# Designing a minibinder against FliW

Target, the flagellar assembly factor FliW from Chloroflexota (possibly one domain of it): MERTAAATAPLNGAGADYEITVHFAGGLVGCADWEHFDIVTDAELSPLYLINCQDDPSIGFIGADPTVFKPDFCLQLSPEDEEQLGYPEFSDLLVLAIITPASSLGSAAEPTTSATINLLGPLVINLKRGIGRQVIQSEYTAHHSVGG

Starting binder, 94 residues: SSNLSLEEKIYRLVKKMARRNSKLFKYVKKIIEEFFKERGLPLTDEKARELYELLLEKGFVKIEFDLETGAFRLPGFASAENVKETLKILIEEQ

Predicted complex (target, then binder):
Amino acid sequence: MERTAAATAPLNGAGADYEITVHFAGGLVGCADWEHFDIVTDAELSPLYLINCQDDPSIGFIGADPTVFKPDFCLQLSPEDEEQLGYPEFSDLLVLAIITPASSLGSAAEPTTSATINLLGPLVINLKRGIGRQVIQSEYTAHHSVGG
Amino acid sequence: SSNLSLEEKIYRLVKKMARRNSKLFKYVKKIIEEFFKERGLPLTDEKARELYELLLEKGFVKIEFDLETGAFRLPGFASAENVKETLKILIEEQ
């Protein structure tokens, strides 16, 4: 299954703000013990999503549709990915790649000056089933630059 | 409304997460309650929430991201002493 269309925030009647709960069986890289996340959006802060851990609400990630920063991004799901996601239709999916902002701690030794987006391991979410999986996209890198 | 930089949008989302964080609120609320009790002052739940919101606005300095995973943790108030010092300033300015 391949998807090139940009995932967008779901439409709603409350000014485009919404929150859904998603189960990532086996967790996320770096957060393997935490499997339940709230995905939160705010129309004024588009195209960004907040990904907040339910098990430790002090933990979160920032995500965005990868096509916002790499327009030719093409999602590929293996047969195992499709099975673990409950055999989704394209219209069921929300795809979020994790963003890491540029860090400044007063050090000039930092090798990059820009925020990055993890195109190697996007989060793929089946919105109808409320389940998600971090999917490996071996053609892409984990630290794709998103600006200057 | 879309003039915000990427970093400003991230900062605003993190603040939204902090406002939703019931564990952080419960922790800070206990410190607020202790501060008021030490001074013999009454405290309502509504005022405690208001002070928590002010502490979030004034107390956040930086948000650090794990460069390998992209995970962040809400900037905590470093200690009860830091929270009480900020509260003293906020209350004395009223």
């Amino acid at each position: 299954m391949e998807r090139t269309a940009a995932a967008t925030a779901p439409l709603n009647g409350a000014g485009a703000d919404y929150e859904i709960t998603v189960h990532f069986a086996g967790g996320l890289v770096g957060c393997a013990d935490w499997e339940h996340f709230d995905i939160v959006t705010d129309a004024e802060l588009s195209p960004l999503y907040l990904i907040n851990c339910q098990d430790d609400p002090s933990i979160g990630f920032i995500g965005a549709d990868p096509t916002v920063f790499k327009p030719d991004f093409c999602l590929q799901l293996s047969p195992e990915d499709e099975e673990q996601l409950g055999y989704p239709e394209f219209s069921d999916l929300l795809v979020l790649a994790i963003i890491t902002p540029a860090s400044s701690l007063g050090s000039a030794a930092e090798p990059t000056t820009s925020a990055t987006i993890n195109l190697l391991g996007p989060l793929v979410i089946n919105l109808k089933r409320g389940i998600g999986r971090q999917v490996i996209q071996s053609e892409y890198t984990a630290h794709h630059s998103v600006g200057g | 409304s879309s003039n915000l930089s990427l970093e400003e949008k991230i900062y605003r989302l993190v603040k939204k997460m902090a406002r939703r964080n019931s564990k952080l609120f419960k922790y800070v609320k206990k410190i607020i309650e202790e501060f008021f009790k030490e001074r013999g002052l009454p405290l309502t739940d509504e005022k405690a929430r208001e002070l928590y919101e002010l502490l979030l606005e004034k107390g956040f300095v930086k948000i650090e991201f794990d460069l390998e995973t992209g995970a962040f943790r809400l900037p905590g108030f470093a200690s009860a002493e830091n929270v009480k010092e900020t509260l003293k300033i906020l209350i004395e300015e009223q």

The site centres on target strands carrying Leu50 and Ile59 to Ile62, bordered by acidic residues and by loops around Leu45 and Pro101. The binder lays its first helix across this surface and pairs its second strand with target Ser58 and Gly60.

All structures and effects of mutation here are inferred by computation, not measured. Each design is compared with the parent, the best design so far. Mutations are always in the binder, and the residues they touch are the target's.

## Design 1

Problem: Binder Tyr11 has no steady contact, Asp66 grazes target Thr100, and Leu74 packs on Ser58 and shares a backbone hydrogen bond with it. What happens with tryptophan in place of Tyr11, asparagine in place of Asp66 and isoleucine in place of Leu74?

Solution: Predicted affinity is higher, and this design becomes the parent. Ile74 keeps only the backbone bond, Trp11 and Asn66 make no steady contact, and binder Leu67 now packs on Thr100. These contacts do not clearly explain the gain.

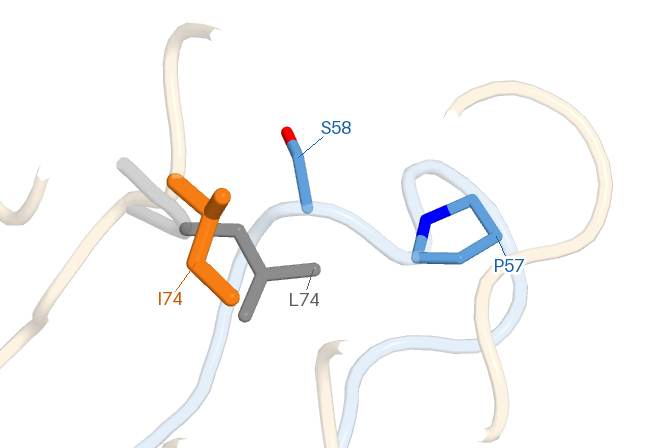
Isoleucine in place of Leu74 near target Pro57 and Ser58, with the old side chain gray, the new one orange and the target blue. Each close-up shows one of several predicted models, with close polar atoms joined by dashes; the discussion ignores those that don't recur across predictions.

## Design 2

Problem: Binder Arg20 forms salt bridges with Glu19 and Asp38 and a hydrogen bond with Asn52; Arg12 touches Leu45, and Arg73 touches Ile59. What follows from asparagine in place of Arg12, tryptophan in place of Arg20 and glutamate in place of Arg73?

Solution: Predicted affinity is much lower. Asn12 and Glu73 keep their partners, but Trp20 finds none. Losing the positive charge beside two carboxylates is the likeliest cause.

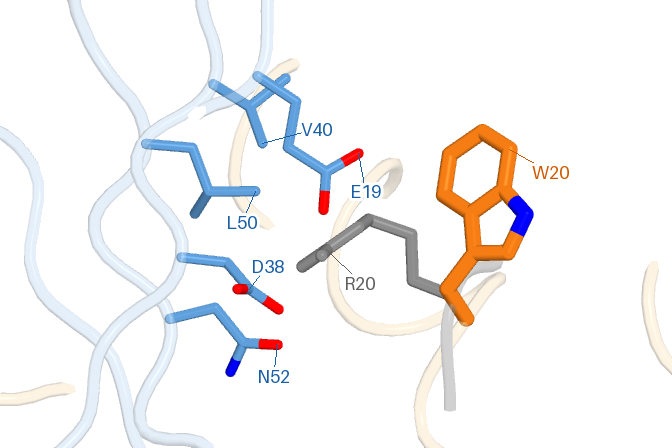
Tryptophan in place of Arg20, with target Glu19, Asp38 and Asn52.

## Design 3

Problem: Binder Leu13 nestles among Leu45, Leu48, Tyr49, Leu50 and Ile62. On the second strand, Ala71 touches Phe61, Phe72 covers Leu50 and Gly60 to Ile62, and Arg73 meets Ile59. How do methionine in place of Leu13, glycine in place of Ala71, leucine in place of Phe72 and glutamine in place of Arg73 fare?

Solution: The predicted effect is negative. Met13 and Gln73 preserve their contacts, but Gly71 barely reaches the target and Leu72 packs only on Ile62. The smaller side chains probably leave hydrophobic surface uncovered.

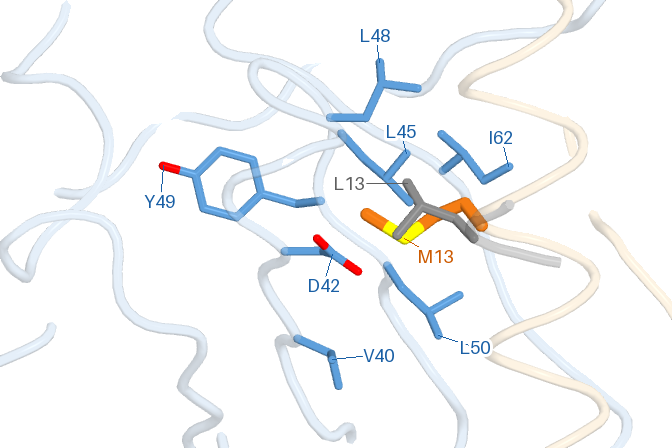
Methionine in place of Leu13, among target Leu45, Leu48, Leu50 and Ile62.

## Design 4

Problem: Binder Ile10 rests on Ile62 and Pro101, Glu64 has no steady partner, and Glu68 brushes His143. What about tyrosine in place of Ile10 and methionine in place of both glutamates?

Solution: Predicted affinity is lower. Tyr10 additionally reaches Ile99, while neither methionine engages. Binder Phe72 leaves Leu50 and Leu67 leaves Thr100, so the ring may displace neighbouring packing.

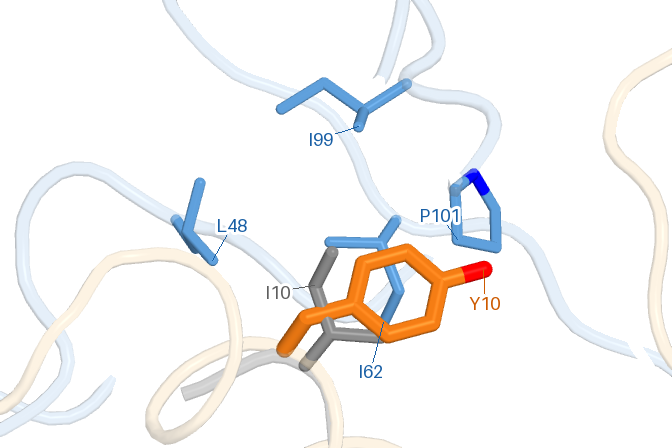
Tyrosine in place of Ile10, with target Ile62, Ile99 and Pro101.

## Design 5

Problem: Binder Leu6 touches Leu48, Met17 spans Leu50, Asn52, Ser58 and Ile59, Leu67 touches Thr100, and Asn82 has no steady contact. What comes of isoleucine in place of Leu6, asparagine in place of Met17, glutamate in place of Leu67 and proline in place of Asn82?

Solution: The design has lower predicted affinity. Ile6 moves to Phe69, Glu67 only skims the target, and Pro82 stays clear. Asn17 hydrogen-bonds to Asn52 and the Pro57 backbone, but binder Arg20 loses its own bond to Asn52, suggesting that the two compete.

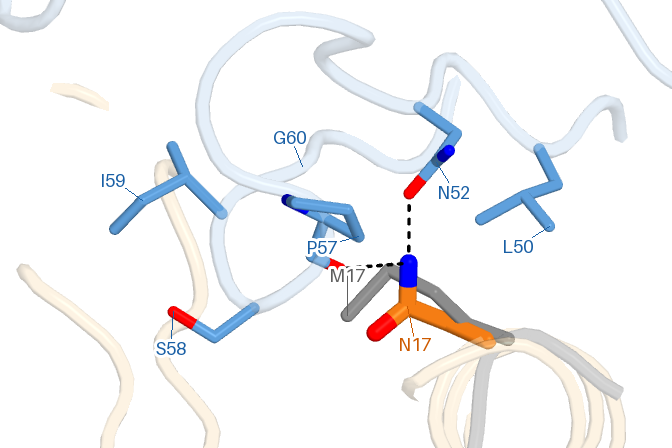
Asparagine in place of Met17, with target Leu50, Asn52 and Pro57.

## Design 6

Problem: Binder Lys16 pairs with Asp17 and Asp42, Leu13 and Met17 flank Leu50, and Arg73 touches Ile59. What is the effect of isoleucine in place of Leu13, arginine in place of Lys16, phenylalanine in place of Met17 and lysine in place of Arg73?

Solution: It is predicted to be strongly negative. Ile13 loses Tyr49, Arg16 switches to Glu44, and Phe17 retains only Leu50 and Asn52; Lys73 still touches Ile59. Binder Arg20 also loses Glu19. The reshaped helix face probably misaligns the charge pairs.

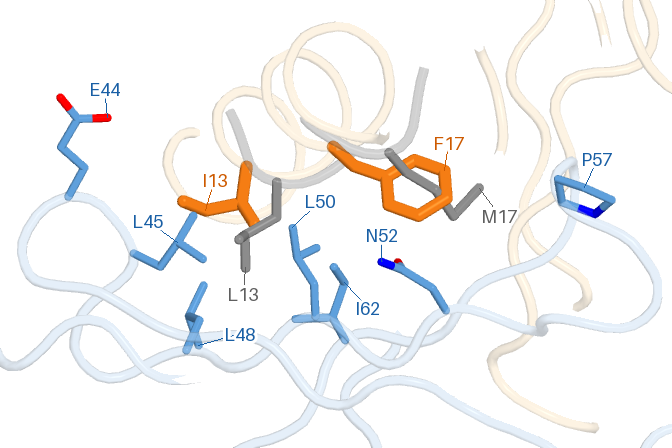
Isoleucine in place of Leu13 and phenylalanine in place of Met17, near target Leu48, Leu50 and Asn52.

## Design 7

Problem: Binder Glu7 grazes Ser104, Met17 stretches from Leu50 to Ile59, Phe65 touches Pro101 and Leu105, and Ala71 touches Phe61. What happens with proline in place of Glu7, alanine in place of Met17, valine in place of Phe65 and methionine in place of Ala71?

Solution: Predicted affinity is higher, giving a new parent. Pro7 grazes Leu105, Ala17 keeps Leu50, Val65 keeps Pro101, and Met71 spreads over Cys31, Ile59 and Phe61. Binder Gly70 gains a backbone hydrogen bond to Thr100. Less bulk at 17 and more reach at 71 may seat the binder better, though neither is tested alone.

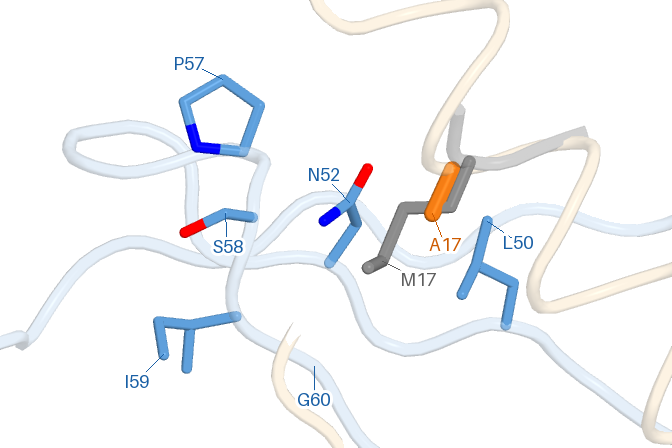
Alanine in place of Met17, with target Leu50, Asn52 and Ile59.

## Design 8

Problem: Binder Ile10 touches Ile62, Pro101 and Leu105, Arg20 holds its salt bridges, and Phe72 covers Leu50 and Ile59 to Ile62. How do phenylalanine in place of Ile10, glycine in place of Arg20 and leucine in place of Phe72 compare?

Solution: Predicted affinity is far lower. Phe10 keeps the same partners, but Gly20 has none and Leu72 loses Leu50 and Ile59. Lost charge pairing and thinner packing probably both contribute.

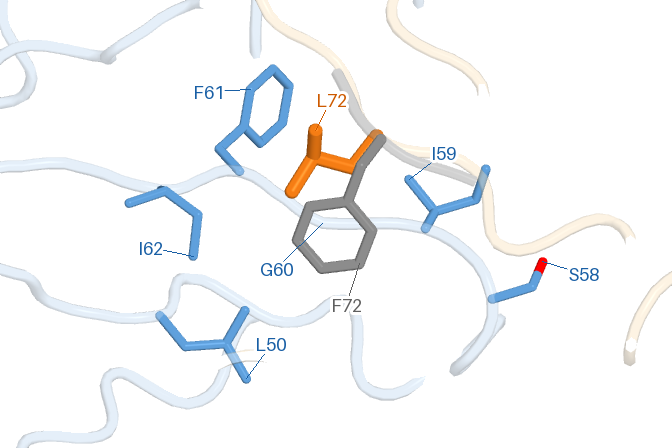
Leucine in place of Phe72, with target Leu50 and Ile59 to Ile62.

## Design 9

Problem: Binder Ser1 grazes Glu44, Leu6 touches Leu48, Arg20 bridges Glu19 and Asp38, and Asn66 grazes Thr100. What follows from leucine in place of Ser1, phenylalanine in place of Leu6, aspartate in place of Arg20 and arginine in place of Asn66?

Solution: The predicted effect is large and negative. Phe6 shifts to Phe69 and Val146, and the other new residues make no steady contact. The target's carboxylates likely repel Asp20, and binder Leu13 slips off Tyr49 and Leu50.

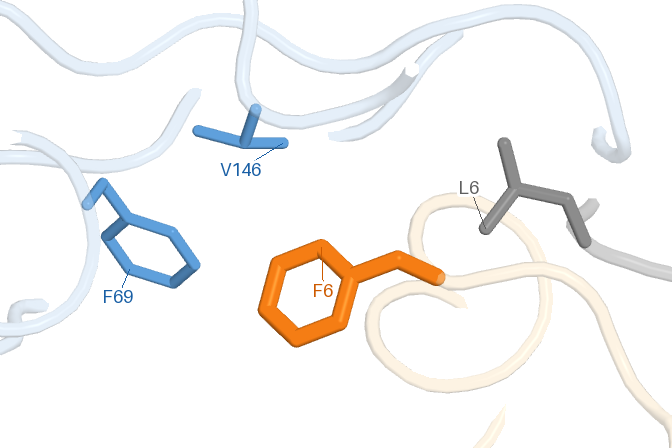
Phenylalanine in place of Leu6 near target Phe69 and Val146, with the old binder laid onto the new pose.

## Design 10

Problem: Binder Arg20 faces the acidic pair, Leu67 skims Thr100, Pro101 and His143, and Phe72 lies across the central strands. What about leucine in place of Arg20, phenylalanine in place of Leu67 and histidine in place of Phe72?

Solution: Predicted affinity is much lower. Leu20 has no steady partner, while Phe67 packs on Thr100 and Ser103. His72 adds a hydrogen bond to the Gly60 backbone but gives up Leu50, Ile59 and Ile62. These gains apparently cannot replace the salt bridges and hydrophobic cover.

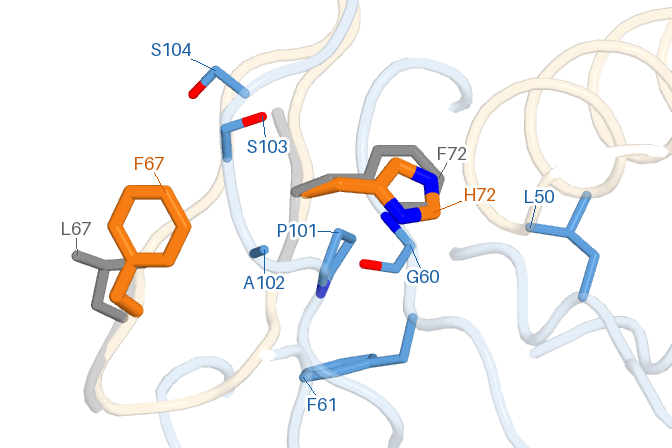
Histidine in place of Phe72 and phenylalanine in place of Leu67, near target Gly60, Phe61 and Ser103.

## Design 11

Problem: Binder Lys9 packs on Leu45 and Leu48 and hydrogen-bonds to the Ser46 backbone. Ile10 touches Ile62, Pro101 and Leu105, while Met71 and Arg73 share Ile59. What comes of proline in place of Lys9 and phenylalanine in place of Ile10, Met71 and Arg73?

Solution: The design's predicted affinity is far lower, and the pose shifts. The rings all find contacts, but Pro9 moves to Pro111, and binder Leu13 and Arg12 leave Leu45. Proline cannot make lysine's hydrogen bond and may distort the helix.

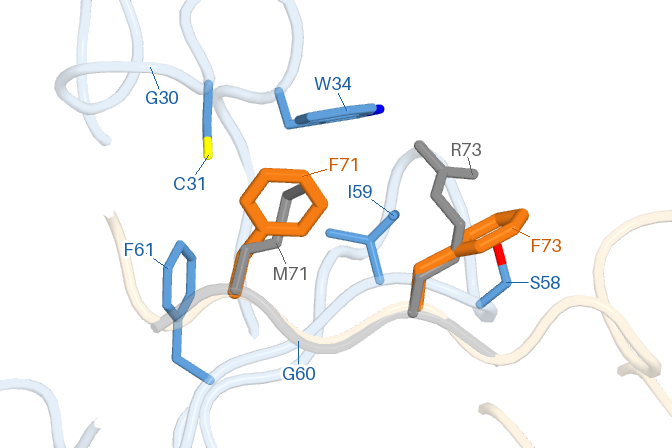
Phenylalanine in place of Met71 and Arg73, with target Cys31, Ser58, Ile59 and Phe61.

## Design 12

Problem: Binder Glu68 brushes His143, while Phe72 and Ile74 pack on the target strand and hydrogen-bond to its backbone. How do asparagine in place of Glu68, leucine in place of Phe72 and glutamine in place of Ile74 fare?

Solution: The predicted effect is negative. Asn68 remains marginal and the backbone bonds survive, but Leu72 loses Leu50, Ile59 and Phe61, and Gln74 stops packing on Ser58. Strand pairing seems to need side-chain support.

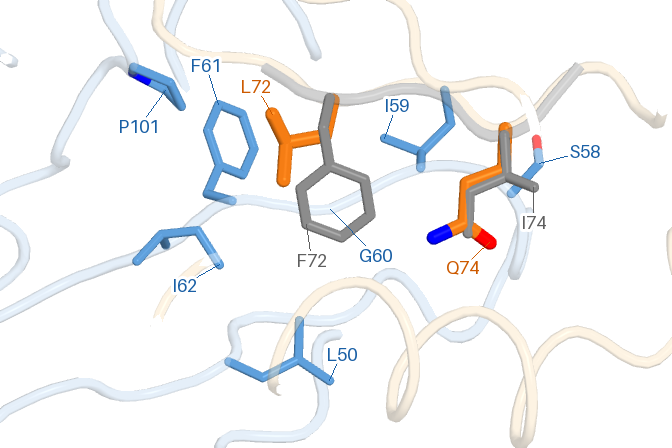
Leucine in place of Phe72 and glutamine in place of Ile74, along target Ser58 to Ile62.

## Design 13

Problem: Binder Leu13 fills its leucine-lined hollow, Glu68 brushes His143, and Met71 and Phe72 share Ile59 and Phe61. What happens with methionine in place of Leu13, serine in place of Glu68, isoleucine in place of Met71 and leucine in place of Phe72?

Solution: Predicted affinity is lower. Met13 and Ser68 keep their partners, Ile71 trades Ile59 for Gly30, and Leu72 packs only on Ile62 and Pro101. The missing ring is again a plausible cause.

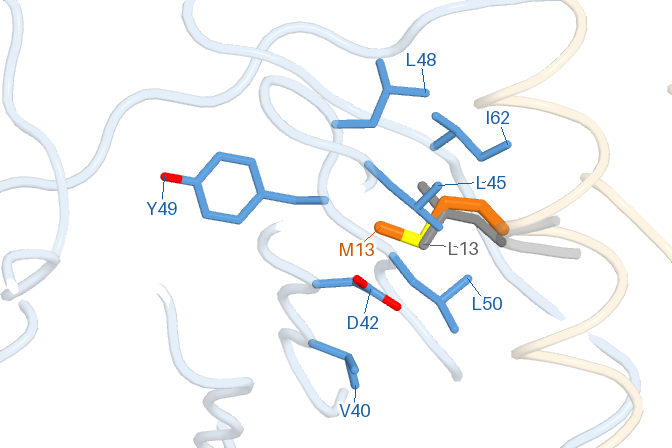
Methionine in place of Leu13, with target Leu45, Tyr49, Leu50 and Ile62.

## Design 14

Problem: Binder Leu4 grazes Glu44 and Leu45, Trp11 grazes Leu105, Asn21 touches Pro57, and Arg73 touches Ile59. What is the effect of phenylalanine in place of Leu4 and Trp11, tyrosine in place of Asn21 and alanine in place of Arg73?

Solution: Strongly negative, by prediction. Phe11 packs on Leu105 and Gly106, and Tyr21 adds Asn52, while Phe4 and Ala73 make little or no contact. Binder Arg20 stops packing on Asn52 and Gly70 loses its hydrogen bond, but these changes hardly explain so large a drop.

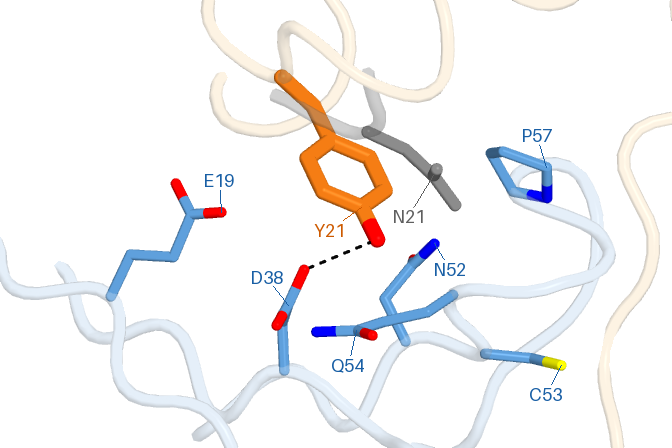
Tyrosine in place of Asn21 near target Asn52 and Pro57, with the old binder laid onto the new pose.

## Design 15

Problem: Binder Leu4 and Leu67 only skim the target, Leu6 touches Leu48, and Leu13 sits among nonpolar side chains. What follows from phenylalanine in place of Leu4, isoleucine in place of Leu6 and Leu67, and glutamine in place of Leu13?

Solution: Predicted affinity is lower. Phe4 gains Leu45, but both isoleucines make only glancing contact. Gln13 hydrogen-bonds to the Leu48 backbone and loses Tyr49; burying its amide probably costs more than the bond repays.

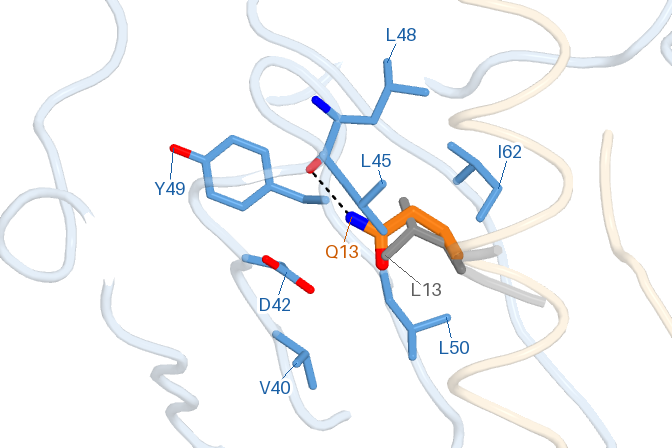
Glutamine in place of Leu13, with target Leu48, Tyr49 and Leu50.

## Design 16

Problem: Binder Val65 touches Pro101, Leu67 skims the same loop, and Ser79 has no steady contact. What about phenylalanine in place of Val65, glutamate in place of Leu67 and asparagine in place of Ser79?

Solution: The predicted effect is negative. Phe65 adds Ile62, Glu67 stays marginal and Asn79 stays clear. Binder Gly70 loses its bond to Thr100, perhaps because the ring or the new charge nudges the binder's hairpin.

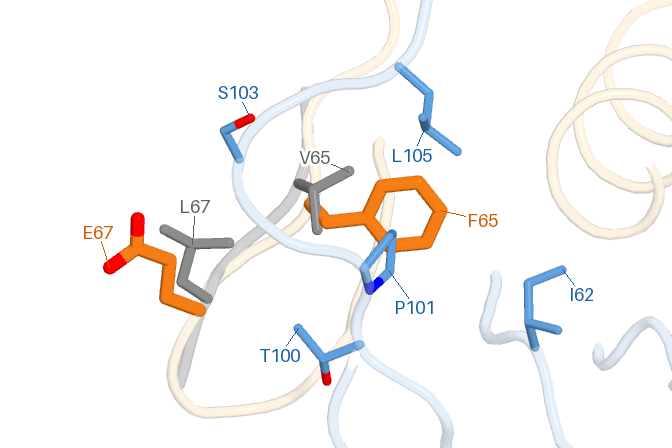
Phenylalanine in place of Val65 and glutamate in place of Leu67, near target Ile62, Thr100 and Pro101.

## Design 17

Problem: Binder Arg12 touches Leu45, while Ser22 and Leu56 have no steady contact. What comes of glutamate in place of Arg12, threonine in place of Ser22 and valine in place of Leu56?

Solution: Predicted affinity is higher, and this becomes the parent. Glu12 still touches Leu45, and Thr22 and Val56 stay off the target. Binder Leu6 gains Phe69 while Phe72 loses Ile59. The contacts leave the improvement unexplained.

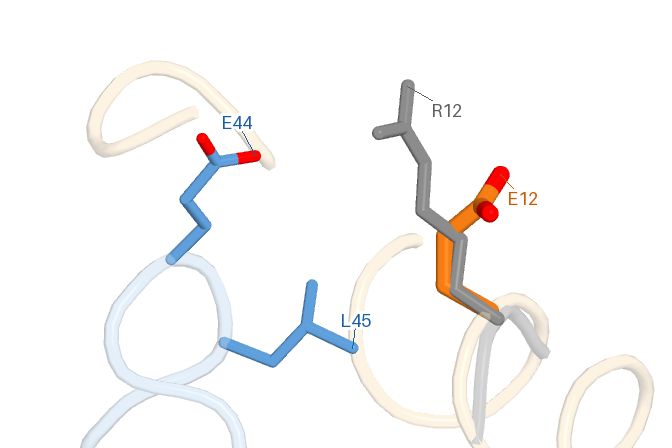
Glutamate in place of Arg12, with target Glu44 and Leu45.

## Design 18

Problem: Binder Leu13, Ala17 and Phe72 converge on Leu50, and Val65 touches Pro101. How do glutamate in place of Leu13, aspartate in place of Ala17, alanine in place of Val65 and tryptophan in place of Phe72 fare?

Solution: Predicted affinity is far lower, and no reliable binding arrangement emerges. Burying two carboxylates against a hydrophobic patch with acidic neighbours is a likely reason.

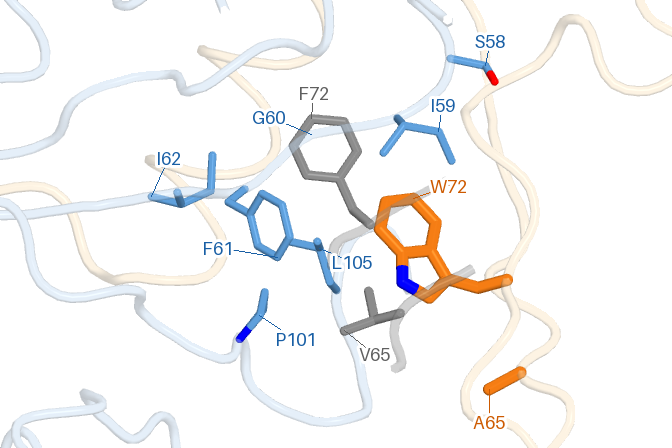
Tryptophan in place of Phe72 and alanine in place of Val65, laid onto the parent's pose near target Phe61, Ile62 and Pro101.

## What FliW wants from a binder

Design 17 is the best overall, with a confidently modelled interface and much higher predicted affinity than the start. It carries the mutations of designs 1, 7 and 17.

Its sequence: SSNLSLPEKIWELVKKAARRNTKLFKYVKKIIEEFFKERGLPLTDEKARELYELLVEKGFVKIEVNLETGMFRIPGFASAENVKETLKILIEEQ

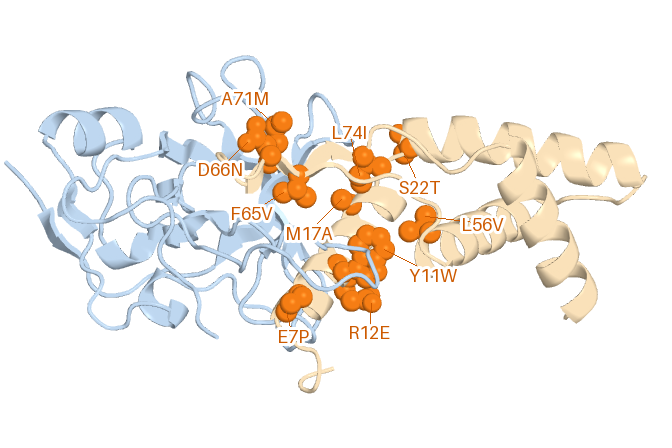
The final complex, target pale blue and binder pale orange, with side chains that differ from the start as orange spheres.

Since mutations always come in groups, each position's role is an inference. The predictions favor a hydrophobic centre: binder Leu13 and Phe72 over target Leu50 and Ile62, an aliphatic Ile10 beside them, a small nonpolar residue at 17, and Met71 reaching Cys31 and Phe61. Binder residues 72 and 74 pair their backbones with target Gly60 and Ser58.

Around that centre they favor positive side chains: binder Arg20 for target Glu19 and Asp38, Lys16 for Asp17 and Asp42, and Lys9 for the Ser46 backbone. Every design replacing Arg20 has much lower predicted affinity, and those replacing Arg73 also fall, for less clear reasons.

The predictions argue against polar or acidic residues at binder positions 13 and 17, rings at 10, proline at 9, and trading Phe72's packing for a smaller or more polar side chain.